# Side-chain swaps in a minibinder against ATP synthase subunit delta

The target was ATP synthase subunit delta from Bacillota, possibly a single domain of it: MRAGKLARRYAQALAELAAERGLLDPVQEQAQLLAGVLDEEPTLLMELDDDRIPREERLGRLRELFGERFSPLFYHFLRLVLEKGRATLLPEICAEVPRAIDRLKGVVEADVVTAAPLAEEQREAVRTRLEAITGRAVRLAVREDPGLLGGVVVRLGDLVMDGSVATRLKRLEDRLKLGRSGTGEMG

The starting design was a 64-residue helical minibinder: DNLTVEEYEIIIQILADAWFKVGDIEKALKESGGSKEIQYQLSEILEALFFLVDIYLRKKREAQ

This is the structural model for those sequences.
């Protein structure tokens, strides 16, 4: 849909400006908060989209609801969206902001599939390893799959890193073959 | 466009500052009931500035 493309353009530009001003984290939080309220209160979006209501009155409603929780940059952005008559894009814009921020940070999303829940220490170890390999910051999307025999499978785009039991058994087999050739004693 | 990273940073700062300043002017004009034609032109400029910041930030990253 055309709205999806325009919404992505707004989200990307907002993220770029937020990065320039050192406001990425606040803007991401503000977009998420607005998205949540718009989802819970559909009449708010209808009011924001009502061009019969003066823009400053609609902005006033937003200031009443959110106050200083929204930065001046975010209010300035909302003013632009309302002036262009594109309030109905706000849910899509807010949903796209985290993705736009990831693109700016060079953050790579890694799909991690495990047989059992990862402890926080294990999550950190995986993230650190992937960051060392890729040279980029990594966000983990962790899922459990009881069908795995054990271990962890990580997917980064086309690259798959299989830490499963099957892979570990293969590594052990390879070590035993090397050990046999290199020593007179079996390990 | 073979600008340096520093030159891109200068342009980006100017565009972002303009976006805020023109936005404040547009708000004041709208509140005072000023010319509808000027209000429209400022609105178009605001959107252009907003997207130009994005374009120049991408150009800066490509130059790094």
């Amino acid at each position: 849909m055309r709205a999806g493309k325009l919404a992505r353009r707004y989200a990307q530009a907002l993220a770029e400006l937020a990065a320039e001003r050192g406001l990425l984290d606040p803007v991401q939080e503000q977009a998420q908060l607005l998205a949540g309220v718009l989802d819970e209160e559909p009449t708010l979006l209808m009011e924001l989209d009502d061009d019969r209501i003066p823009r400053e009155e609609r902005l006033g409603r937003l200031r009443e609801l959110f106050g200083e929780r929204f930065s001046p940059l975010f209010y300035h952005f909302l003013r632009l969206v309302l002036e262009k008559g594109r309030a109905t894009l706000l849910p899509e814009i807010c949903a796209e902001v985290p993705r736009a921020i990831d693109r700016l940070k060079g953050v790579v999303e890694a799909d991690v599939v495990t047989a059992a829940p990862l402890a926080e220490e294990q999550r950190e170890a995986v993230r650190t390893r992937l960051e060392a390999i890729t040279g980029r910051a990594v966000r983990l999307a962790v899922r459990e799959d009881p069908g795995l025999l054990g271990g962890v499978v990580v997917r980064l785009g086309d690259l798959v890193m299989d830490g499963s039991v099957a892979t570990r058994l293969k590594r052990l087999e390879d070590r035993l073959k090397l050990g046999r050739s290199g020593t007179g004693e079996m390990g | 466009d073979n600008l340096t990273v520093e030159e891109y940073e200068i342009i980006i700062q100017i565009l972002a500052d303009a976006w805020f300043k023109v936005g404040d002017i547009e708000k004041a004009l709208k509140e005072s009931g000023g010319s509808k034609e000027i209000q429209y032109q400022l609105s178009e400029i605001l959107e252009a500035l907003f997207f130009l910041v994005d374009i120049y930030l991408r150009k800066k990253r490509e130059a790094q």

The site lay on the target's helices, chiefly from Arg9 to Arg21 and from Pro72 to Arg86. It combined nonpolar residues such as Leu17, Leu73, Phe77 and Leu80 with many charged ones. Every structure and outcome here was computed, and none of the binders was made or assayed.

Each variant carried one swap and was compared with the incumbent, the best design up to that point. The first incumbent was the starting design, which could not be placed on the target with confidence.

## F50R

Replacing Phe50, in the binder's second helix, with arginine was predicted to diminish binding. The swap traded an aromatic ring for a long, positively charged side chain that is costly to bury. Neither design had a reliable pose, however, so no particular contact could account for the decline. Phe50 stayed.

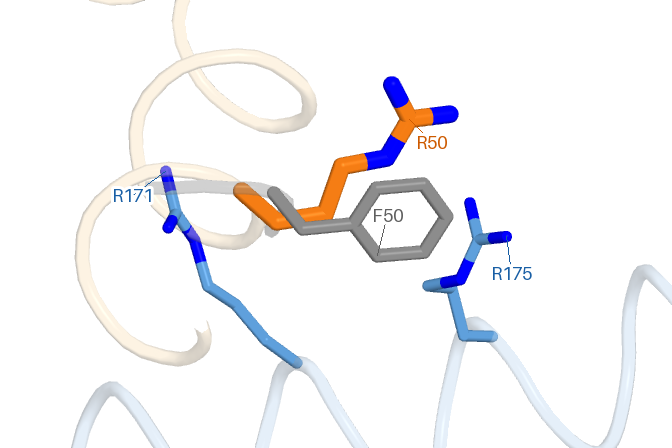
F50R near target Arg171 and Arg175, with the old binder laid onto the new pose, the old side chain in gray, the new one in orange and target residues in blue. In every panel, a dashed line is a polar contact in that particular model; only those that persist from model to model count as bonds in the text.

## E47I

With isoleucine in place of Glu47, also in the second helix, the binder was predicted to bind more weakly. Isoleucine offers a branched nonpolar surface but cannot form glutamate's salt bridges or side-chain hydrogen bonds. The binder's placement was uncertain before and after, leaving the cause open, and the swap was dropped.

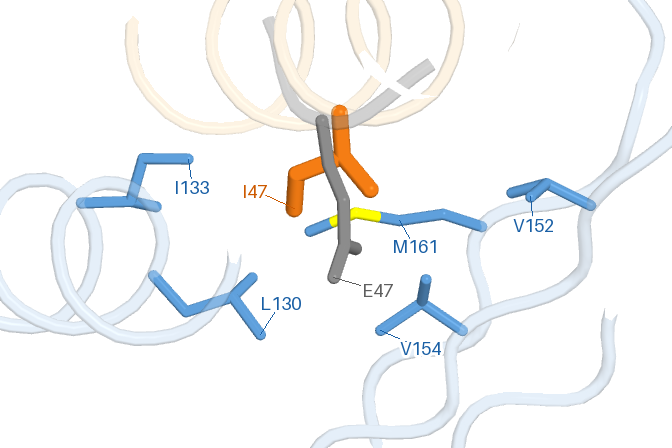
E47I with target Leu130, Ile133, Val152, Val154 and Met161, the old binder laid onto the new pose.

## I12Y

Predicted binding was reduced when Ile12, in the binder's first helix, became tyrosine. The larger ring and its hydroxyl did not settle the binder on the target, and there were no dependable contacts to compare. The starting design remained the incumbent.

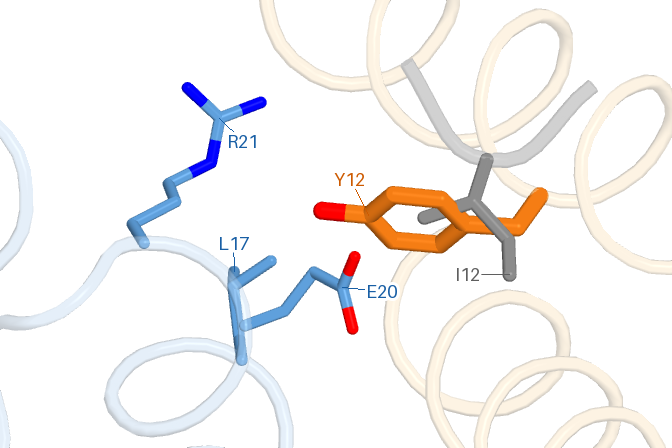
I12Y with target Leu17, Glu20 and Arg21.

## E44K

Reversing the charge at Glu44, in the binder's second helix, was predicted to diminish binding. Lysine would suit acidic surroundings and glutamate basic ones, but neither model established what this position faced. The glutamate was kept.

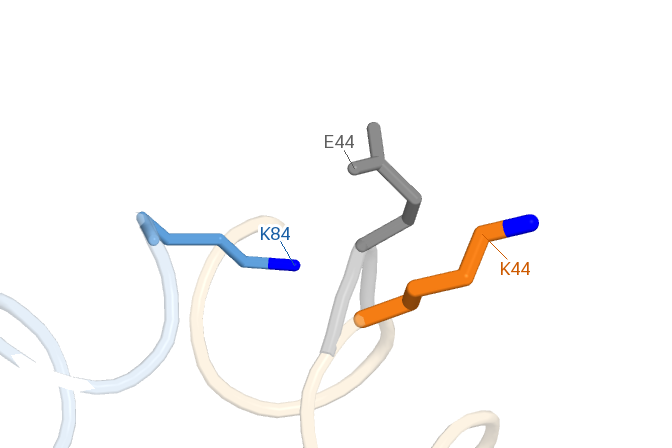
E44K with target Lys84.

## E26L

Changing Glu26 in the binder's first helix to leucine was predicted to boost binding. The binder now adopted a confident pose, in which Leu26 rested against target Glu83. A glutamate in that spot would have brought like charges together, so the swap plausibly removed a repulsion while adding a surface that could lie along the nonpolar stem of Glu83. With no reliable earlier pose, this remained an inference. E26L became the incumbent.

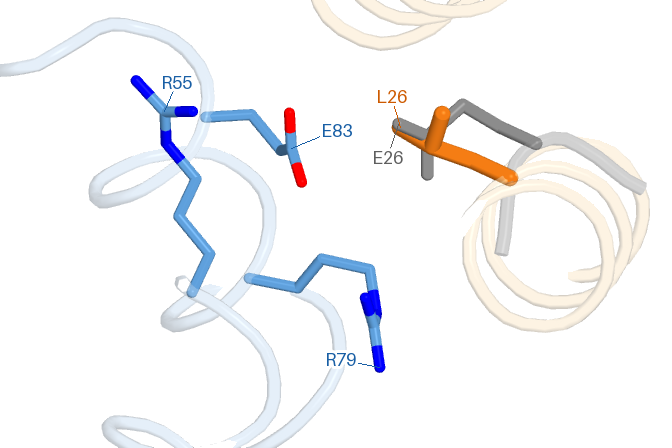
E26L with target Arg55, Arg79 and Glu83.

## E44L

Leucine in place of binder Glu44 gave a variant predicted to bind far more weakly. In the incumbent, Glu44 formed a salt bridge with target Lys84. Leucine could not make that pairing, and the confident pose disappeared. Together with the earlier E44K result, this suggested that the position needed its negative charge, since neither a positive nor a nonpolar side chain had served as well. Glu44 was retained.

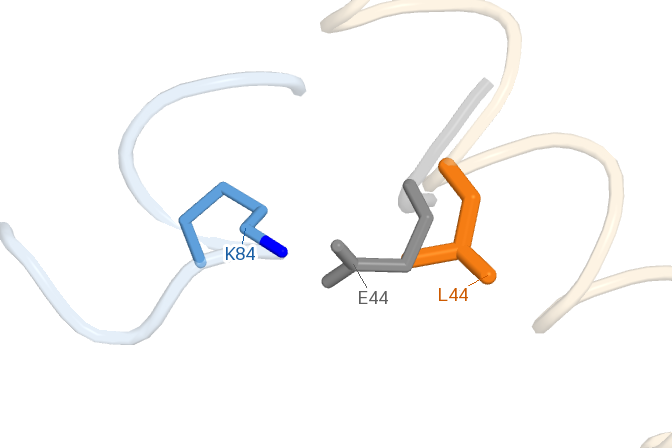
E44L with target Lys84.

## R61N

Predicted binding fell sharply when Arg61, near the end of the binder's second helix, was swapped for asparagine. The arginine had formed a salt bridge with target Glu16, whereas the variant had no trustworthy pose. Asparagine is polar, but it is neutral and much shorter, so it probably lacked both the charge and the reach to hold that end of the helix against the target. The incumbent stood.

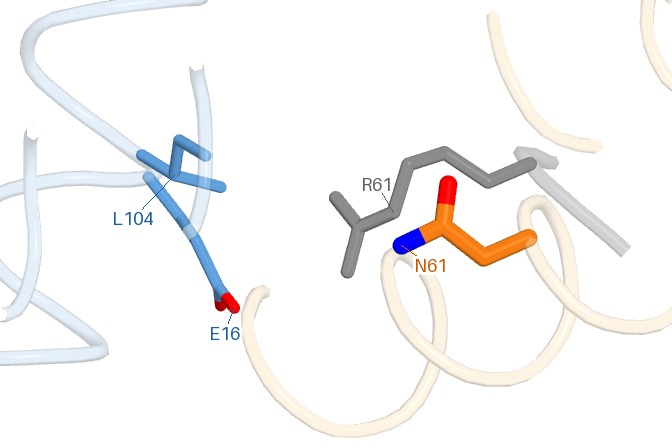
R61N with target Glu16 and Leu104.

## R58D

Aspartate at binder position 58, replacing arginine, was predicted to diminish binding greatly. Arg58, in the second helix, had only grazed target Glu16, yet the variant could no longer be placed with confidence. So light a contact did not explain the size of the loss. Charge acts beyond touching distance, though, and turning an attraction to Glu16 into a repulsion was a likely contributor. The swap was discarded.

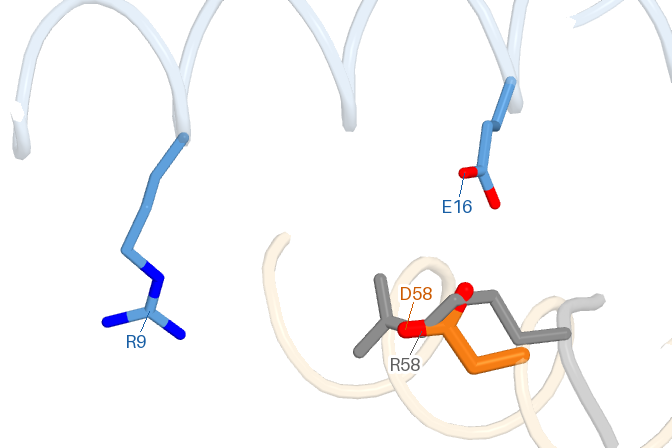
R58D with target Arg9 and Glu16.

## L57K

When Leu57 in the binder's second helix became lysine, the variant was predicted to bind far more tightly. Leucine had lain against target Glu16 and Glu20 without complementing their charges. Lysine still packed against Glu16 and formed salt bridges with both glutamates. Its hydrocarbon stem apparently preserved some of the leucine's fit, while its positive tip suited the acidic patch.

The interface also shifted elsewhere. Binder Trp19 gained contact with target Leu73, binder Asp54 came against target Glu16, and binder Leu26 moved from target Glu83 to Arg79. The backbone of binder Phe20 lost a hydrogen bond to target His76, and binder Glu31 was no longer close to the like charge of target Glu56. The new incumbent carried E26L and L57K.

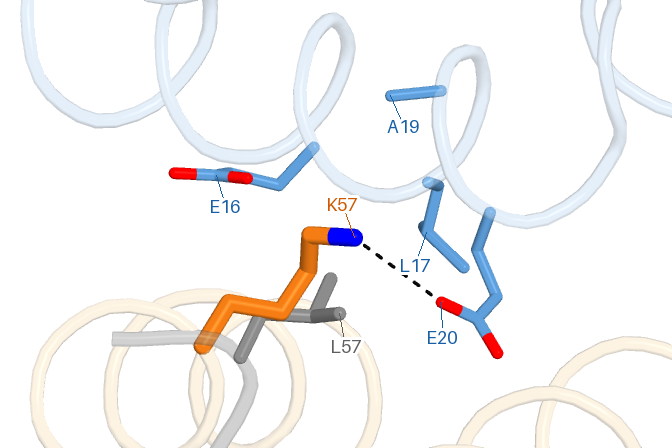
L57K with target Glu16, Leu17, Ala19 and Glu20.

## Q13M

Methionine in place of Gln13, in the binder's first helix, was predicted to diminish binding. Glutamine had made no consistent contact with the target, and methionine merely brushed target Glu20. Binder Glu47 also gained a hydrogen bond to target Tyr10, so the contacts did not explain the decline. One possibility was that a nonpolar side chain suited this spot beside a charged residue less well than a polar one. Gln13 stayed.

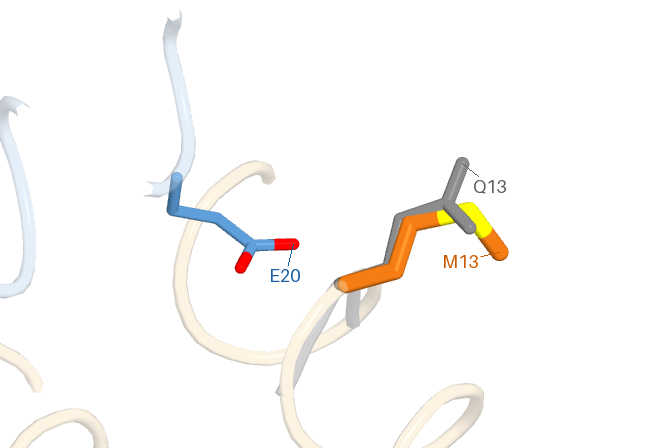
Q13M with target Glu20.

## F20N

The binder was predicted to bind more weakly with asparagine replacing Phe20 in its first helix. The phenylalanine ring had nestled against target Arg21, Leu73 and His76. Asparagine kept only glancing contact with Arg21 and His76 and lost Leu73 altogether. A small amide seemed unable to cover the surface that the ring had covered, and the swap was not carried forward.

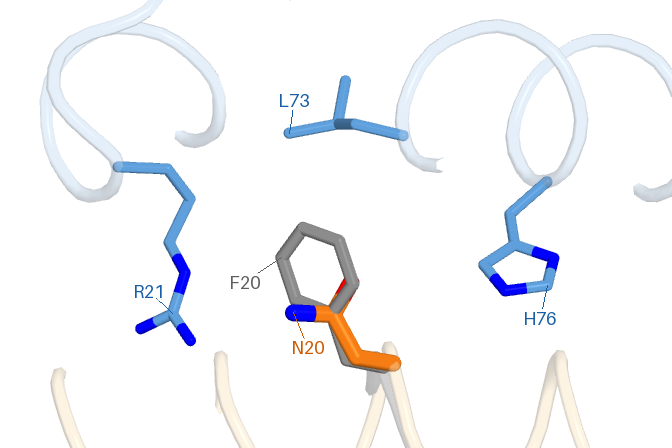
F20N with target Arg21, Leu73 and His76.

## L46Y

Swapping Leu46 in the binder's second helix for tyrosine improved predicted binding. Leucine had packed against target Leu80 alone. Tyrosine kept that contact, extended to target Arg79, and hydrogen-bonded to both the side chain and the backbone of target His76. The position appeared to reward a nonpolar body with a polar tip that could reach a partner.

Elsewhere, binder Glu47 gained a hydrogen bond to target Tyr10, binder Leu26 returned from target Arg79 to Glu83, and binder Trp19 lost contact with target Leu73. Among like charges, binder Lys27 moved away from target Arg63, while binder Glu31 again approached target Glu56. L46Y joined E26L and L57K in the incumbent.

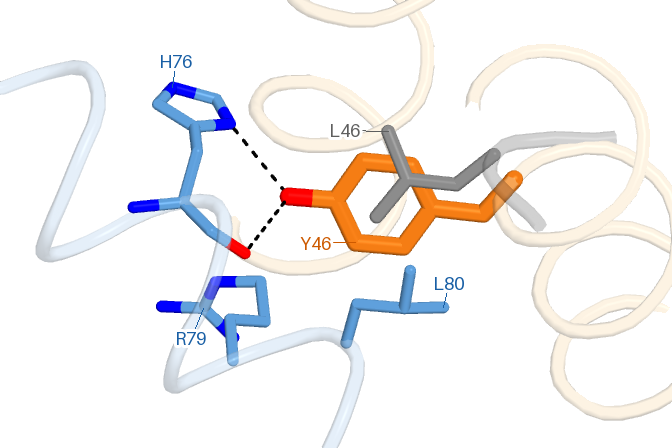
L46Y with target His76, Arg79 and Leu80.

## G23S

Serine at Gly23, in the binder's first helix, was predicted to diminish binding sharply. Glycine had made only faint contact with target His76 and Arg79, whereas serine hydrogen-bonded to both and pressed against His76. However, binder Asp24 and Tyr46 each lost a hydrogen bond to His76, and binder Lys27 ended up near the like charge of Arg79. Even this small side chain seemed to disturb a better arrangement, so its own new bonds were a poor guide to the outcome. Glycine was kept.

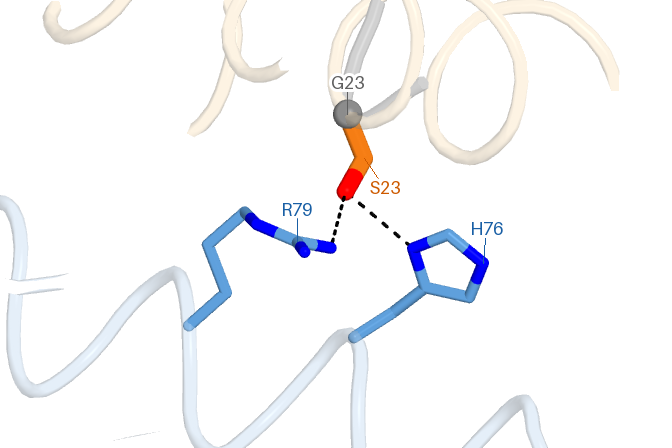
G23S with target His76 and Arg79.

## V53A

Trimming Val53 in the binder's second helix to alanine greatly reduced predicted binding. Valine had packed against target Leu17, and alanine made no lasting contact with the target. The lost methyl groups probably left a gap in the hydrophobic part of the interface, which made this a costly change despite its modest chemistry. The incumbent was unchanged.

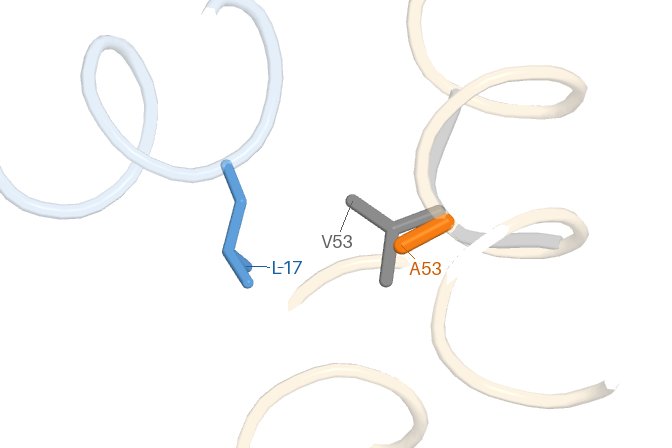
V53A with target Leu17.

## F20S

With serine replacing binder Phe20, the variant was predicted to bind much more weakly. The ring's packing against target Arg21, Leu73 and His76 gave way to a hydrogen bond with Arg21, and the backbone of binder Ala16 also bonded to that arginine. These polar contacts apparently could not make up for the lost surface. Serine is smaller than asparagine and caused the larger drop, consistent with a need for bulk here. Phe20 was retained.

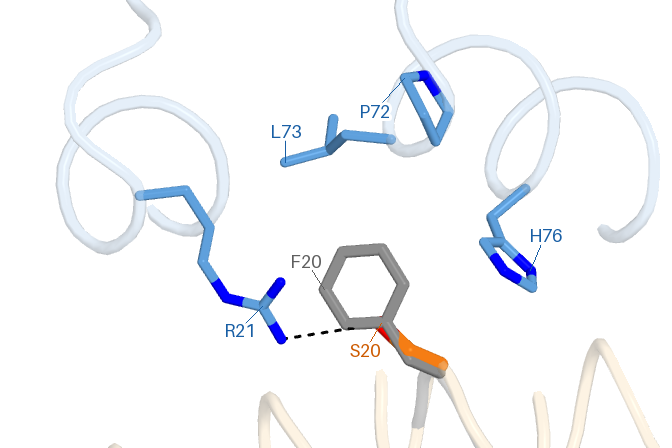
F20S with target Arg21, Pro72, Leu73 and His76.

## The final design

The best design overall combined E26L, L57K and L46Y. It had a confidently modelled interface and was predicted to bind far more tightly than the starting design.

Its sequence was: DNLTVEEYEIIIQILADAWFKVGDILKALKESGGSKEIQYQLSEIYEALFFLVDIYKRKKREAQ

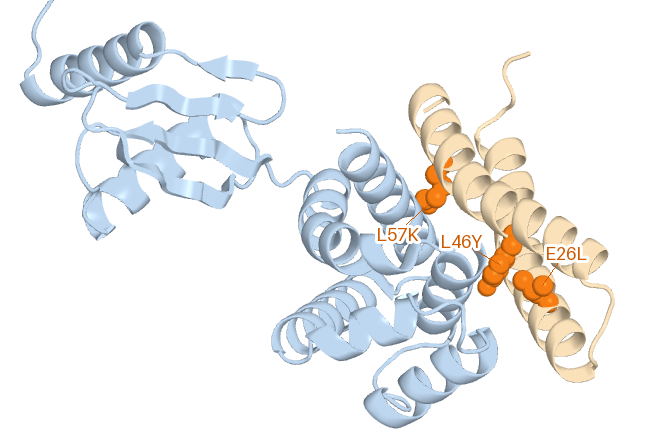
The whole final complex, with the target in pale blue, the binder in pale orange and the side chains that differ from the start as orange spheres.

## What the target wanted from a binder

The predictions favored a well-filled nonpolar center. Binder Phe20 needed its bulk against target Arg21, Leu73 and His76, and binder Val53 needed to reach target Leu17. In the final model, binder Trp19 lay against target Leu17, His76 and Phe77, binder Phe50 spanned target Tyr10, Ala13, Leu14, Phe77 and Leu80, and binder Phe51 met target Arg9, Tyr10 and Ala13. Trp19 and Phe51 were never varied, so their importance rested on the model's contacts alone.

Around that center, the predictions favored matched charges. The target's Glu16 and Glu20 called for long, basic side chains, supplied by binder Lys57, Arg58 and Arg61. Its Lys84 and Arg86 called for acids: binder Glu44 paired with Lys84, and binder Glu47 with both. Beside target Glu83, leucine was preferred to glutamate at binder position 26. Target His76 was best served by binder Tyr46 and Asp24, with Gly23 leaving them room.

The changes to avoid, by these predictions, were shrinking binder Phe20 or Val53, adding even a serine side chain at binder position 23, and removing or reversing the charges that faced target Glu16 and Lys84.